# Editing a helical minibinder against plant heat shock protein 90

The binder covered a largely helical surface of heat shock protein 90 from flowering plants (Mesangiospermae), where leucine, isoleucine and phenylalanine side chains lay alongside charged and polar ones. All structures and changes in binding described here came from computational modelling, not from measurement.

Target sequence: MIKRLVRKTFDMIQDIAESENKEDYKKFWENFGKLLKLGCIEDSGNHKRLTPLLRFHSSKSGDDLISLDQYVENMGEKQNAIYYLATDNLQSAKTARLLEKLLQKDIEVLYLVEPIDEVAIQNLQTYKEKKFVDISKEDLELG

Starting binder, 64 residues: SKEEIRRLIREAEEDLRAMGLLAEMFRMMAENGIASPKIRERRGQLSRAREALEALLRQLRANQ

A model of the two together, with the target as the first chain:
């Protein structure tokens, strides 16, 4: 069936992304990532299949990109939200202090380095029942 | 019924969008030297399924 072929093909690409991402294909992954994010933003019935393929920079990943599955696997039992930050908001001293606080508590923060990242995250709302929280906003509950 | 035809049209359009995205992903892989017999086989399966679904969509739209 067509739907099973589509699903199996996304699974294959995800496996390749996990195995090939560490090498000489930085430009490919930049363009590939933009294509995925555009797909998630368009009102397609397939954004749930695209979400596991998304890759982000994070406070723990250095130069590497991580998946949302990797983020959730690394979450502590008491953490109930996926924290993110659009990196142009680091201009705010308040936001920089909040980031420092989260890092001291060993809480991973996703870095959204392009405007399309922010739109994609806002369109998702949750991932595996974890809500996304913008740390540049007030009233963070850290535990 | 007319509602069923509209539902099938929406489903076909969604699947075609996904196939278009996957086809573009395969193209980018090929340009960057990411290739294997498994990738080539899946790309062919996708191309054939995409053509078949495009033909079905044309038929559904004619009966809308």
């Amino acid at each position: 069936m067509i739907k099973r072929l589509v699903r199996k093909t996304f699974d294959m690409i995800q496996d390749i992304a996990e195995s090939e991402n560490k090498e000489d294909y930085k430009k490919f992954w930049e363009n590939f990532g933009k294509l995925l994010k555009l797909g998630c933003i368009e009102d397609s019935g397939n954004h749930k299949r695209l979400t596991p393929l998304l890759r982000f920079h994070s406070s723990k990943s250095g130069d590497d990109l991580i998946s949302l599955d990797q983020y959730v696997e690394n979450m502590g039992e008491k953490q109930n939200a996926i924290y993110y930050l659009a990196t142009d908001n680091l201009q705010s001293a308040k936001t920089a202090r909040l980031l420092e606080k989260l890092l001291q508590k060993d809480i991973e923060v996703l870095y959204l380095v392009e405007p399309i990242d922010e739109v994609a995250i806002q369109n998702l709302q949750t991932y595996k029942e974890k809500k996304f929280v913008d740390i540049s906003k007030e009233d963070l509950e850290l535990g | 019924s007319k509602e069923e035809i509209r539902r099938l049209i929406r489903e076909a359009e969604e699947d075609l969008r996904a196939m278009g995205l996957l086809a573009e992903m395969f193209r980018m892989m090929a340009e960057n030297g990411i290739a294997s017999p498994k990738i080539r086989e899946r790309r062919g399966q996708l191309s054939r399924a995409r053509e078949a679904l495009e033909a079905l969509l044309r038929q559904l739209r004619a009966n809308q």

The binder's first helix laid Met19, Leu21, Leu22, Met25, Met28 and Met29 against a hydrophobic patch that included target Val6, Phe10, Ile13, Phe28 and Phe32, while binder Asp15 formed a salt bridge with target Lys3. Its second helix ran along the target from Ile16 to Ile2.

## Mutant 1: Asp15Tyr + Leu21Tyr + Arg42Trp

Predicted affinity class for Asp15Tyr + Leu21Tyr + Arg42Trp: severely compromised relative to the starting design. In the binder, Asp15 had paired with target Lys3, Leu21 had lain against target Phe10, Leu35 and Leu50, and Arg42 had hydrogen-bonded to the backbone of target Lys8. The mutant could not be placed reliably. Trading charged groups for bulky rings may have been costly, but no edit was isolated.

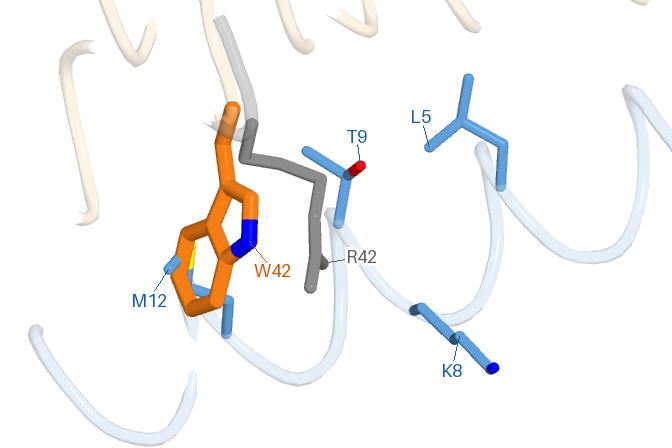
Arg42Trp, overlaid on the earlier pose, with the old side chain gray, the new one orange, and target Leu5, Lys8, Thr9 and Met12 blue. Dashes in these pictures mark polar contacts in a single prediction; the description keeps to bonds found in a majority of the models.

## Mutant 2: Leu22Tyr + Met29Trp + Ile39Trp

Leu22Tyr + Met29Trp + Ile39Trp left the design a far weaker predicted binder. Binder Leu22 had touched target Val6, Thr9 and Phe10, while binder Met29 and Ile39 had converged on target Ile16 from separate helices. No dependable complex emerged, possibly because the rings together crowded these sites.

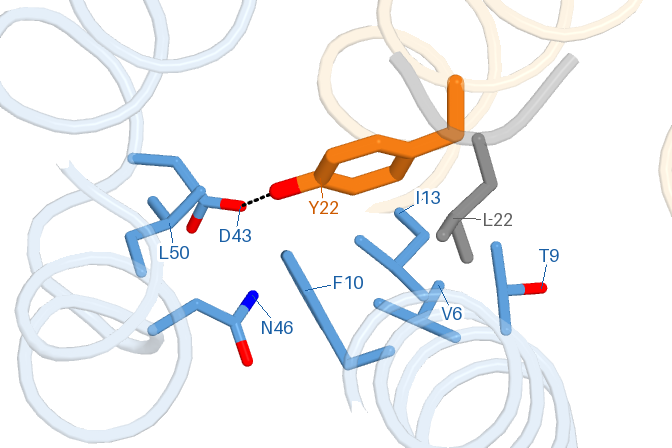
Leu22Tyr beside target Val6, Thr9, Phe10 and Ile13.

## Mutant 3: Asp15His + Glu24Ile + Phe26Gln

Annotation for the binder: Asp15His + Glu24Ile + Phe26Gln made it bind much worse in the model. On the first helix, Glu24 had contacted target Leu35, and Phe26 target Thr9. The new binding mode was uncertain. Losing the negative charge opposite target Lys3 and making position 26 polar were both plausible causes.

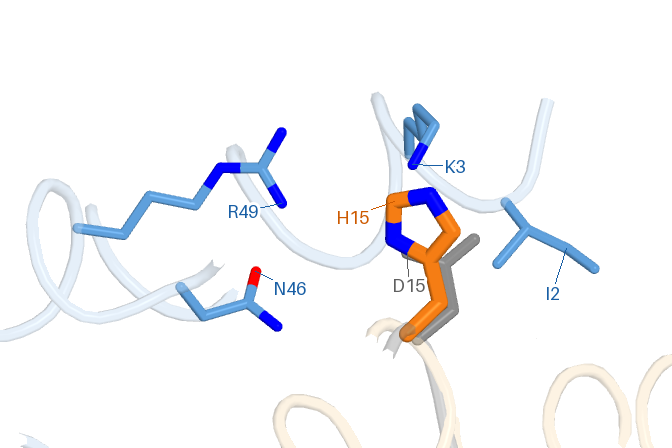
Asp15His, overlaid on the earlier pose, near target Ile2, Lys3, Asn46 and Arg49.

## Mutant 4: Glu14Tyr + Met28Gly + Met29Ile

Carrying Glu14Tyr + Met28Gly + Met29Ile, the binder formed a weaker predicted interaction than the running best. Tyr14 gained a hydrogen bond to target Asn46. However, Gly28 gave up methionine's packing against target Asn31 and Phe32, and the shorter Ile29 kept target Ile16 and Phe28 but no longer reached Ile13. The lost packing probably outweighed the gains.

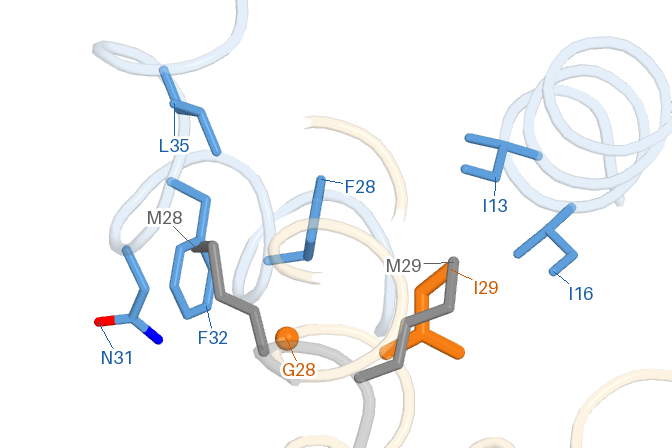
Met29Ile and Met28Gly facing target Ile13, Ile16, Phe28, Asn31 and Phe32.

## Mutant 5: Leu22Ala

Due to Leu22Ala, the predicted interaction was reinforced, and this mutant became the running best. Alanine kept the contact with target Phe10 but let go of Val6 and Thr9. Elsewhere, binder Arg17 gained a salt bridge to target Asp43, Phe26 reached target Ile13, and Leu46 met target Leu5. A smaller side chain on the first helix may have let both helices settle more favorably.

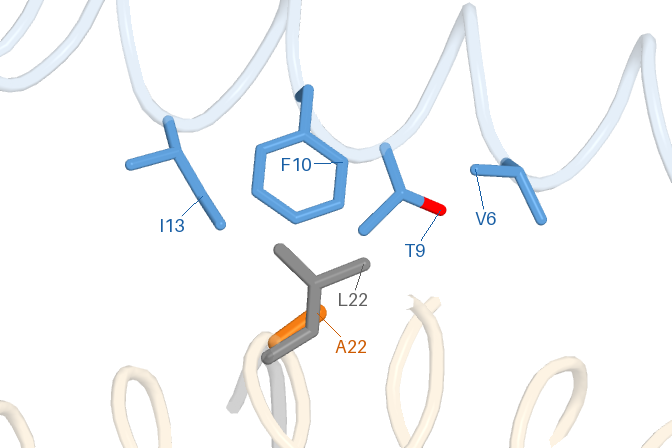
Leu22Ala with target Val6, Thr9, Phe10 and Ile13.

## Mutant 6: Ala18Glu

Predicted affinity class for Ala18Glu: compromised. Ala18, on the first helix, had rested on target Phe10. Glutamate instead contacted target Val6 and formed a salt bridge with target Arg49. That pairing may not have repaid the cost of bringing a charge beside the hydrophobic patch.

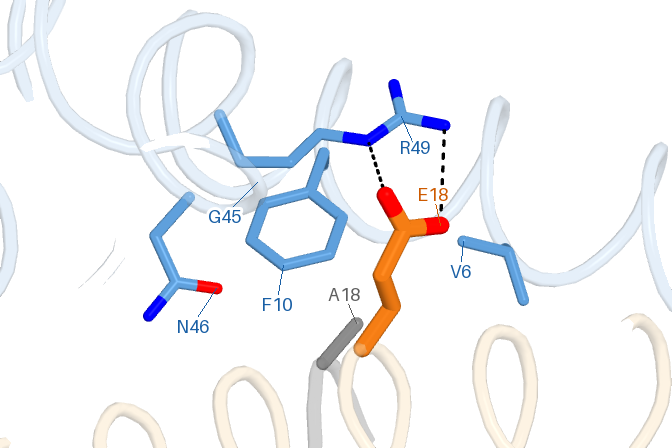
Ala18Glu among target Val6, Phe10, Asn46 and Arg49.

## Mutant 7: Leu21Tyr + Lys38Tyr + Ala49Ile

Leu21Tyr + Lys38Tyr + Ala49Ile left the design about as good a predicted binder, and the edits were not kept. Tyr21 retained target Leu50, lost Leu35 and hydrogen-bonded to Asp43. On the second helix, Tyr38 settled against target Met12 and Ile49 against target Leu5. Binder Arg42, however, lost its hold on the target's Lys8 backbone and Thr9, so gains and losses seemed to cancel.

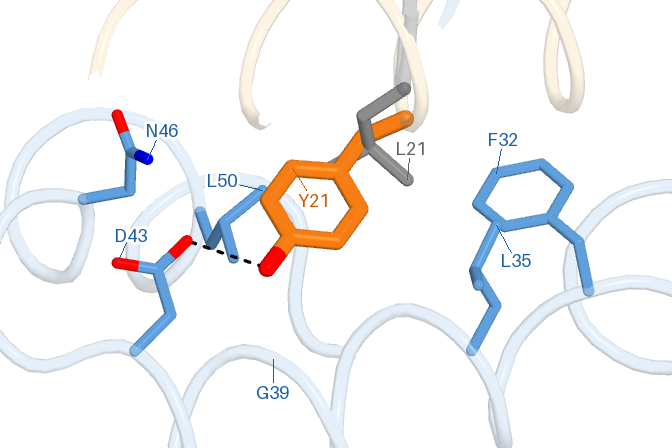
Leu21Tyr near target Leu35, Asp43, Asn46 and Leu50.

## Mutant 8: Met28Phe

Annotation for the binder: Met28Phe made its predicted binding far worse. The flexible methionine on the first helix had lain across target Asn31 and Phe32. With phenylalanine as the only edit, no reliable arrangement was found, so contacts could not explain the drop.

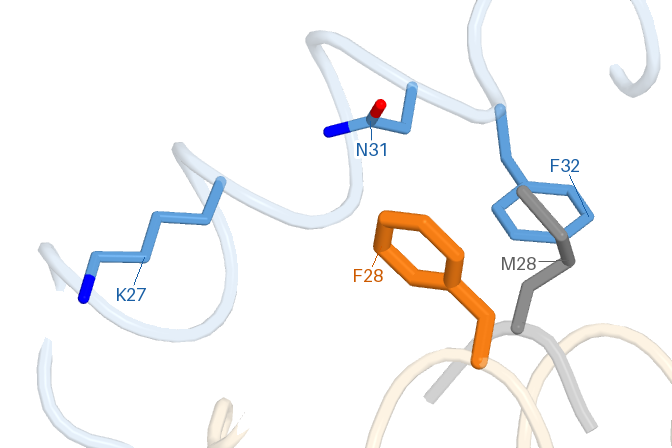
Met28Phe opposite target Lys27, Asn31 and Phe32.

## Mutant 9: Leu46Val

Carrying Leu46Val, the binder formed a modelled interaction that roughly matched that of the running best, which stayed unchanged. Leucine on the second helix had pressed against target Leu5 and Thr9, whereas valine only grazed them. New contacts from binder Asp15 to target Lys3 and from binder Met19 to target Leu5 may have compensated.

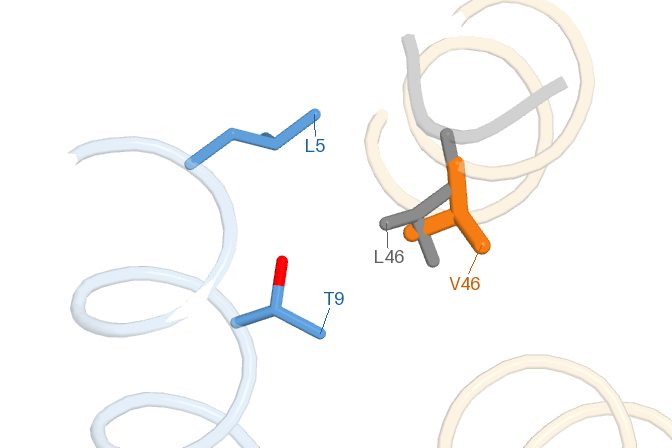
Leu46Val next to target Leu5 and Thr9.

## Mutant 10: Glu14Gln + Met25Tyr + Ile39Val

Due to Glu14Gln + Met25Tyr + Ile39Val, the predicted interaction was badly undermined, leaving no trustworthy complex. Binder Met25 had nestled among target Ile13, Phe28, Phe32, Leu36 and Leu53. A rigid, hydroxyl-bearing ring probably suited that nonpolar pocket poorly, although shortening Ile39 beside target Met12 and Ile16, or neutralizing binder Glu14, could also have contributed.

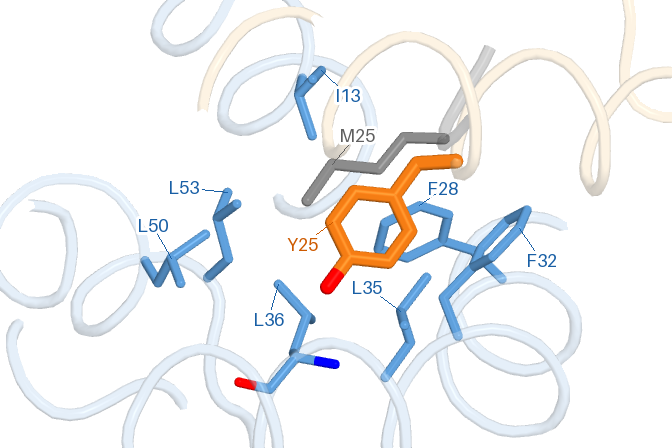
Met25Tyr amid target Ile13, Phe28, Phe32, Leu36 and Leu53.

## Mutant 11: Leu46Ala

Predicted affinity class for Leu46Ala: severely compromised. The binder's position on the target became uncertain. Since valine had been tolerated, this site seemed to need some nonpolar bulk facing target Leu5 and Thr9, more than a methyl group could supply.

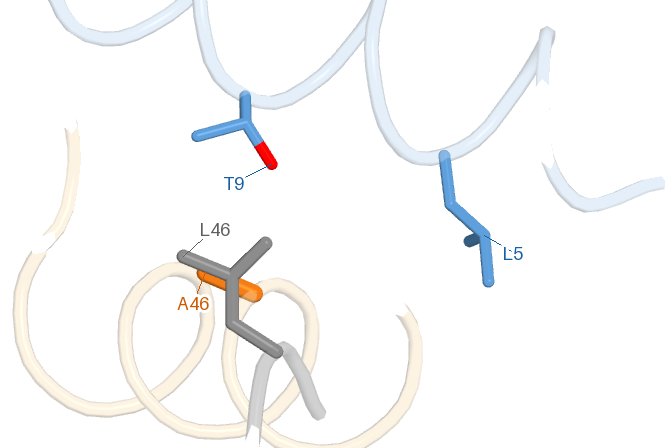
Leu46Ala beside target Leu5 and Thr9.

## Mutant 12: Ala49Leu

Ala49Leu left the design a much weaker predicted binder. Alanine had only brushed target Ile2 and Leu5, and the mutant had no well-defined placement. Size alone was an unconvincing explanation, because isoleucine had been tolerated in mutant 7. Side-chain shape or that mutant's other edits may have made the difference.

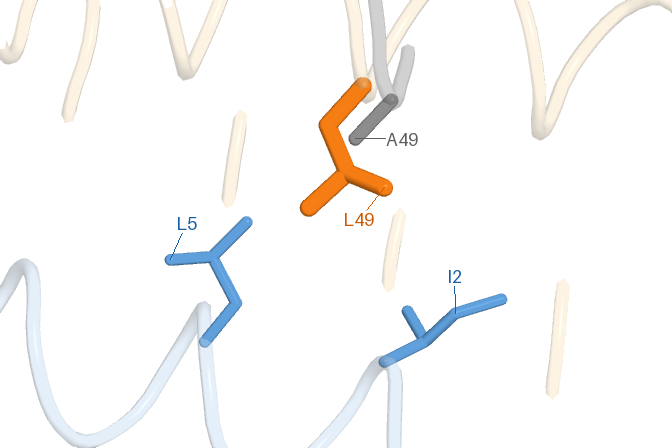
Ala49Leu facing target Ile2 and Leu5.

## Mutant 13: Lys38Gln

Annotation for the binder: Lys38Gln made little difference to predicted binding and was not carried forward. Both side chains merely skimmed target Met12, suggesting that this second-helix position and its charge contributed little.

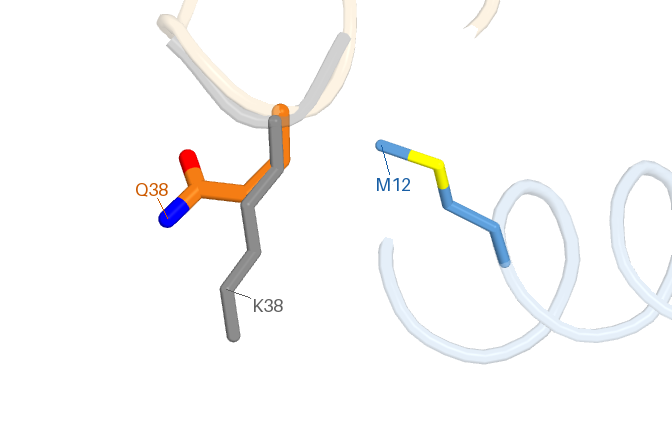
Lys38Gln near target Met12.

## Mutant 14: Met19Lys + Met25Pro + Ile39Tyr

Carrying Met19Lys + Met25Pro + Ile39Tyr, the binder formed a far weaker predicted interaction than the running best, with no credible bound structure. Lysine put a charge where Met19 had covered target Ile2 and Val6. Proline removed the pocket-filling methionine and probably distorted the first helix, while tyrosine added bulk near target Met12 and Ile16. Any of these could have been responsible.

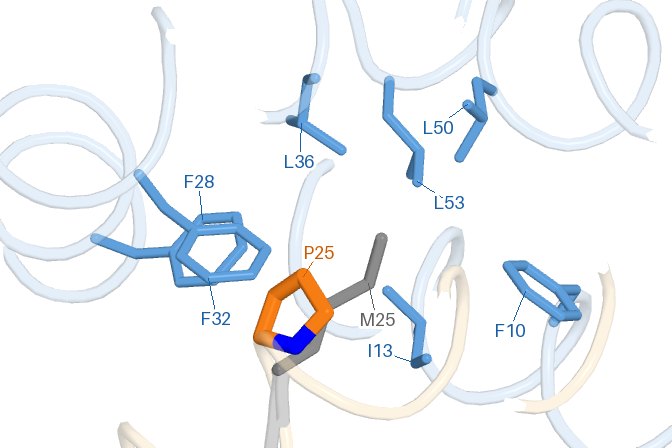
Met25Pro, overlaid on the earlier pose, with target Phe10, Ile13, Phe28, Phe32 and Leu36.

## Mutant 15: Ile39Lys

Due to Ile39Lys, the modelled interaction was sharply undermined. Isoleucine had offered target Met12 and Ile16 a branched hydrocarbon surface, and the mutant could not be positioned with confidence. A charged side chain was probably a poor partner for those nonpolar residues.

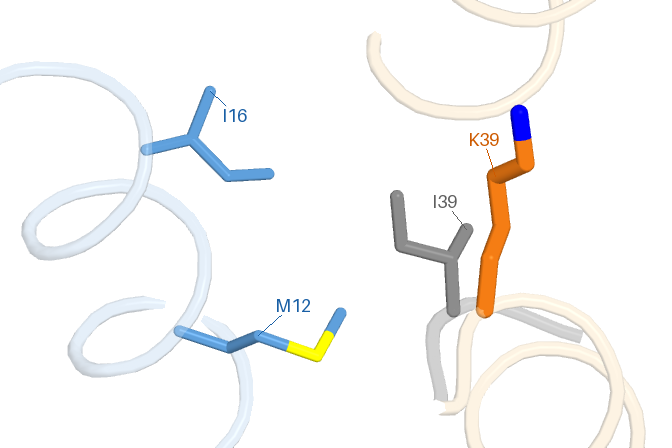
Ile39Lys opposite target Met12 and Ile16.

## Mutant 16: Met28Phe + Asn32Leu + Ala35Asp

Predicted affinity class for Met28Phe + Asn32Leu + Ala35Asp: greatly improved. All three edits joined Leu22Ala in the running best. Binder Phe28 kept target Asn31 and Phe32 and added the target's own Phe28. Leu32 exchanged a hydrogen bond to target Asn31 for packing against target Lys27 and Phe28. Loop residue 35 made no lasting target contact before or after, and binder Leu21 lost target Leu35.

Met28Phe alone had been strongly unfavorable, so its effect depended on its companions. Leucine and phenylalanine may have formed a continuous hydrophobic surface over target Phe28, although an effect of Asp35 on the binder's loop could not be excluded.

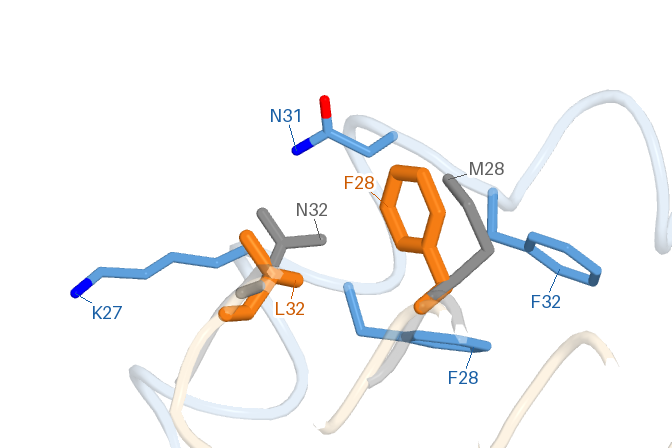
Met28Phe and Asn32Leu with target Lys27, Phe28, Asn31 and Phe32.

## Mutant 17: Glu11Phe + Phe28Trp + Ala49Leu

Glu11Phe + Phe28Trp + Ala49Leu left the design a far weaker predicted binder. Glu11 had grazed target Lys3, whereas Phe11 found no stable partner. Trp28 kept phenylalanine's target neighbors, and Leu49 engaged target Ile2 and Leu5, but binder Met19, Phe26 and Arg42 lost packing against target Ile2, Met12 and Lys8, respectively. Ala49Leu was a reasonable suspect given mutant 12, though it was not isolated here.

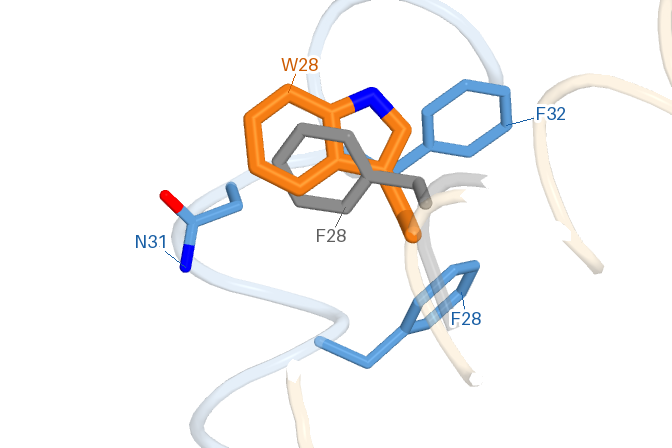
Binder Phe28Trp against target Phe28, Asn31 and Phe32.

## Mutant 18: Glu14Leu + Ala18Glu + Glu24Leu

Annotation for the binder: Glu14Leu + Ala18Glu + Glu24Leu made it bind worse in the model. In the running best, Glu14 had formed a salt bridge with target Lys3 and a backbone hydrogen bond with target Asn46, and Leu14 kept neither. Glu18 again paired with target Arg49, while position 24 shifted from target Phe32 to Leu35. Binder Leu21 and Met25 also lost target Phe32. The missing polar links, the altered packing and the charge at position 18 may all have mattered.

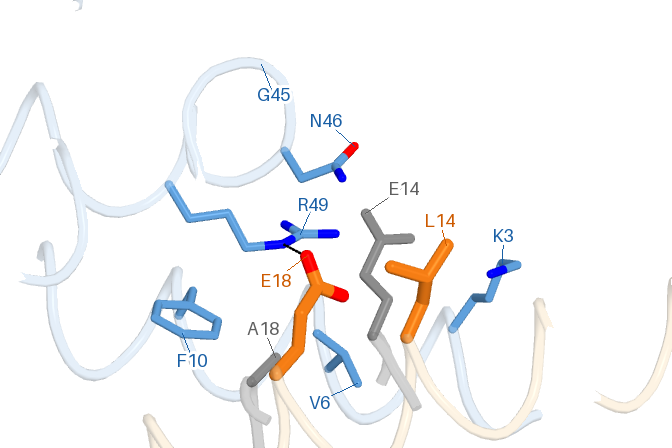
Ala18Glu and Glu14Leu near target Lys3, Val6, Asn46 and Arg49.

## The final design

The best design was mutant 16, carrying Leu22Ala + Met28Phe + Asn32Leu + Ala35Asp. It was predicted to bind far better than the starting design, with a confidently modelled interface.

Final sequence: SKEEIRRLIREAEEDLRAMGLAAEMFRFMAELGIDSPKIRERRGQLSRAREALEALLRQLRANQ

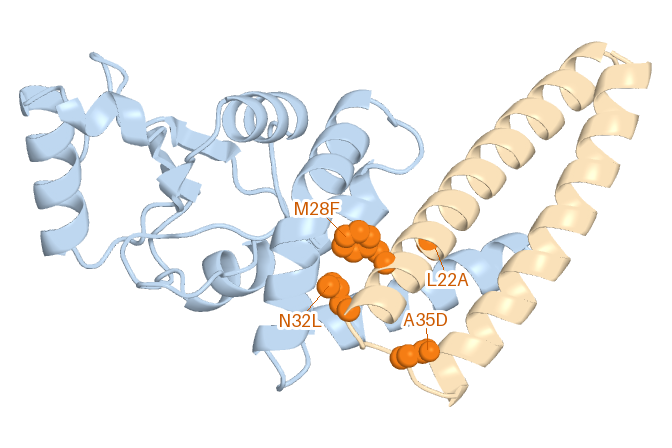
The whole final complex, with the target pale blue, the binder pale orange and side chains that differ from the start as orange spheres.

## What this target wants from a binder

The predictions favored a hydrophobic first helix, with Met25 in the pocket around target Ile13, Phe32 and Leu36, flanked by Met19, Phe26 and Met29, although none of these binder residues was edited alone. Alanine was preferred to leucine at position 22, opposite target Phe10. Binder Phe28 was favored only in the company of Leu32 and Asp35.

On the second helix, the predictions favored nonpolar Ile39 against target Ile16, and leucine or valine at position 46 near target Leu5 and Thr9. Position 38 was more permissive. Polar links completed the modelled interface, from binder Glu14 and Asp15 to target Lys3, from Arg17 to target Asp43, and from Arg42 to the backbone of target Lys8.

The predictions disfavored glutamate at binder position 18, lysine at 39, alanine at 46 and leucine at 49, as well as combinations that replaced Met25 or put large rings at several closely packed sites. An added salt bridge or hydrogen bond did not guarantee better predicted binding, which seemed to depend more on how the whole helical face fitted.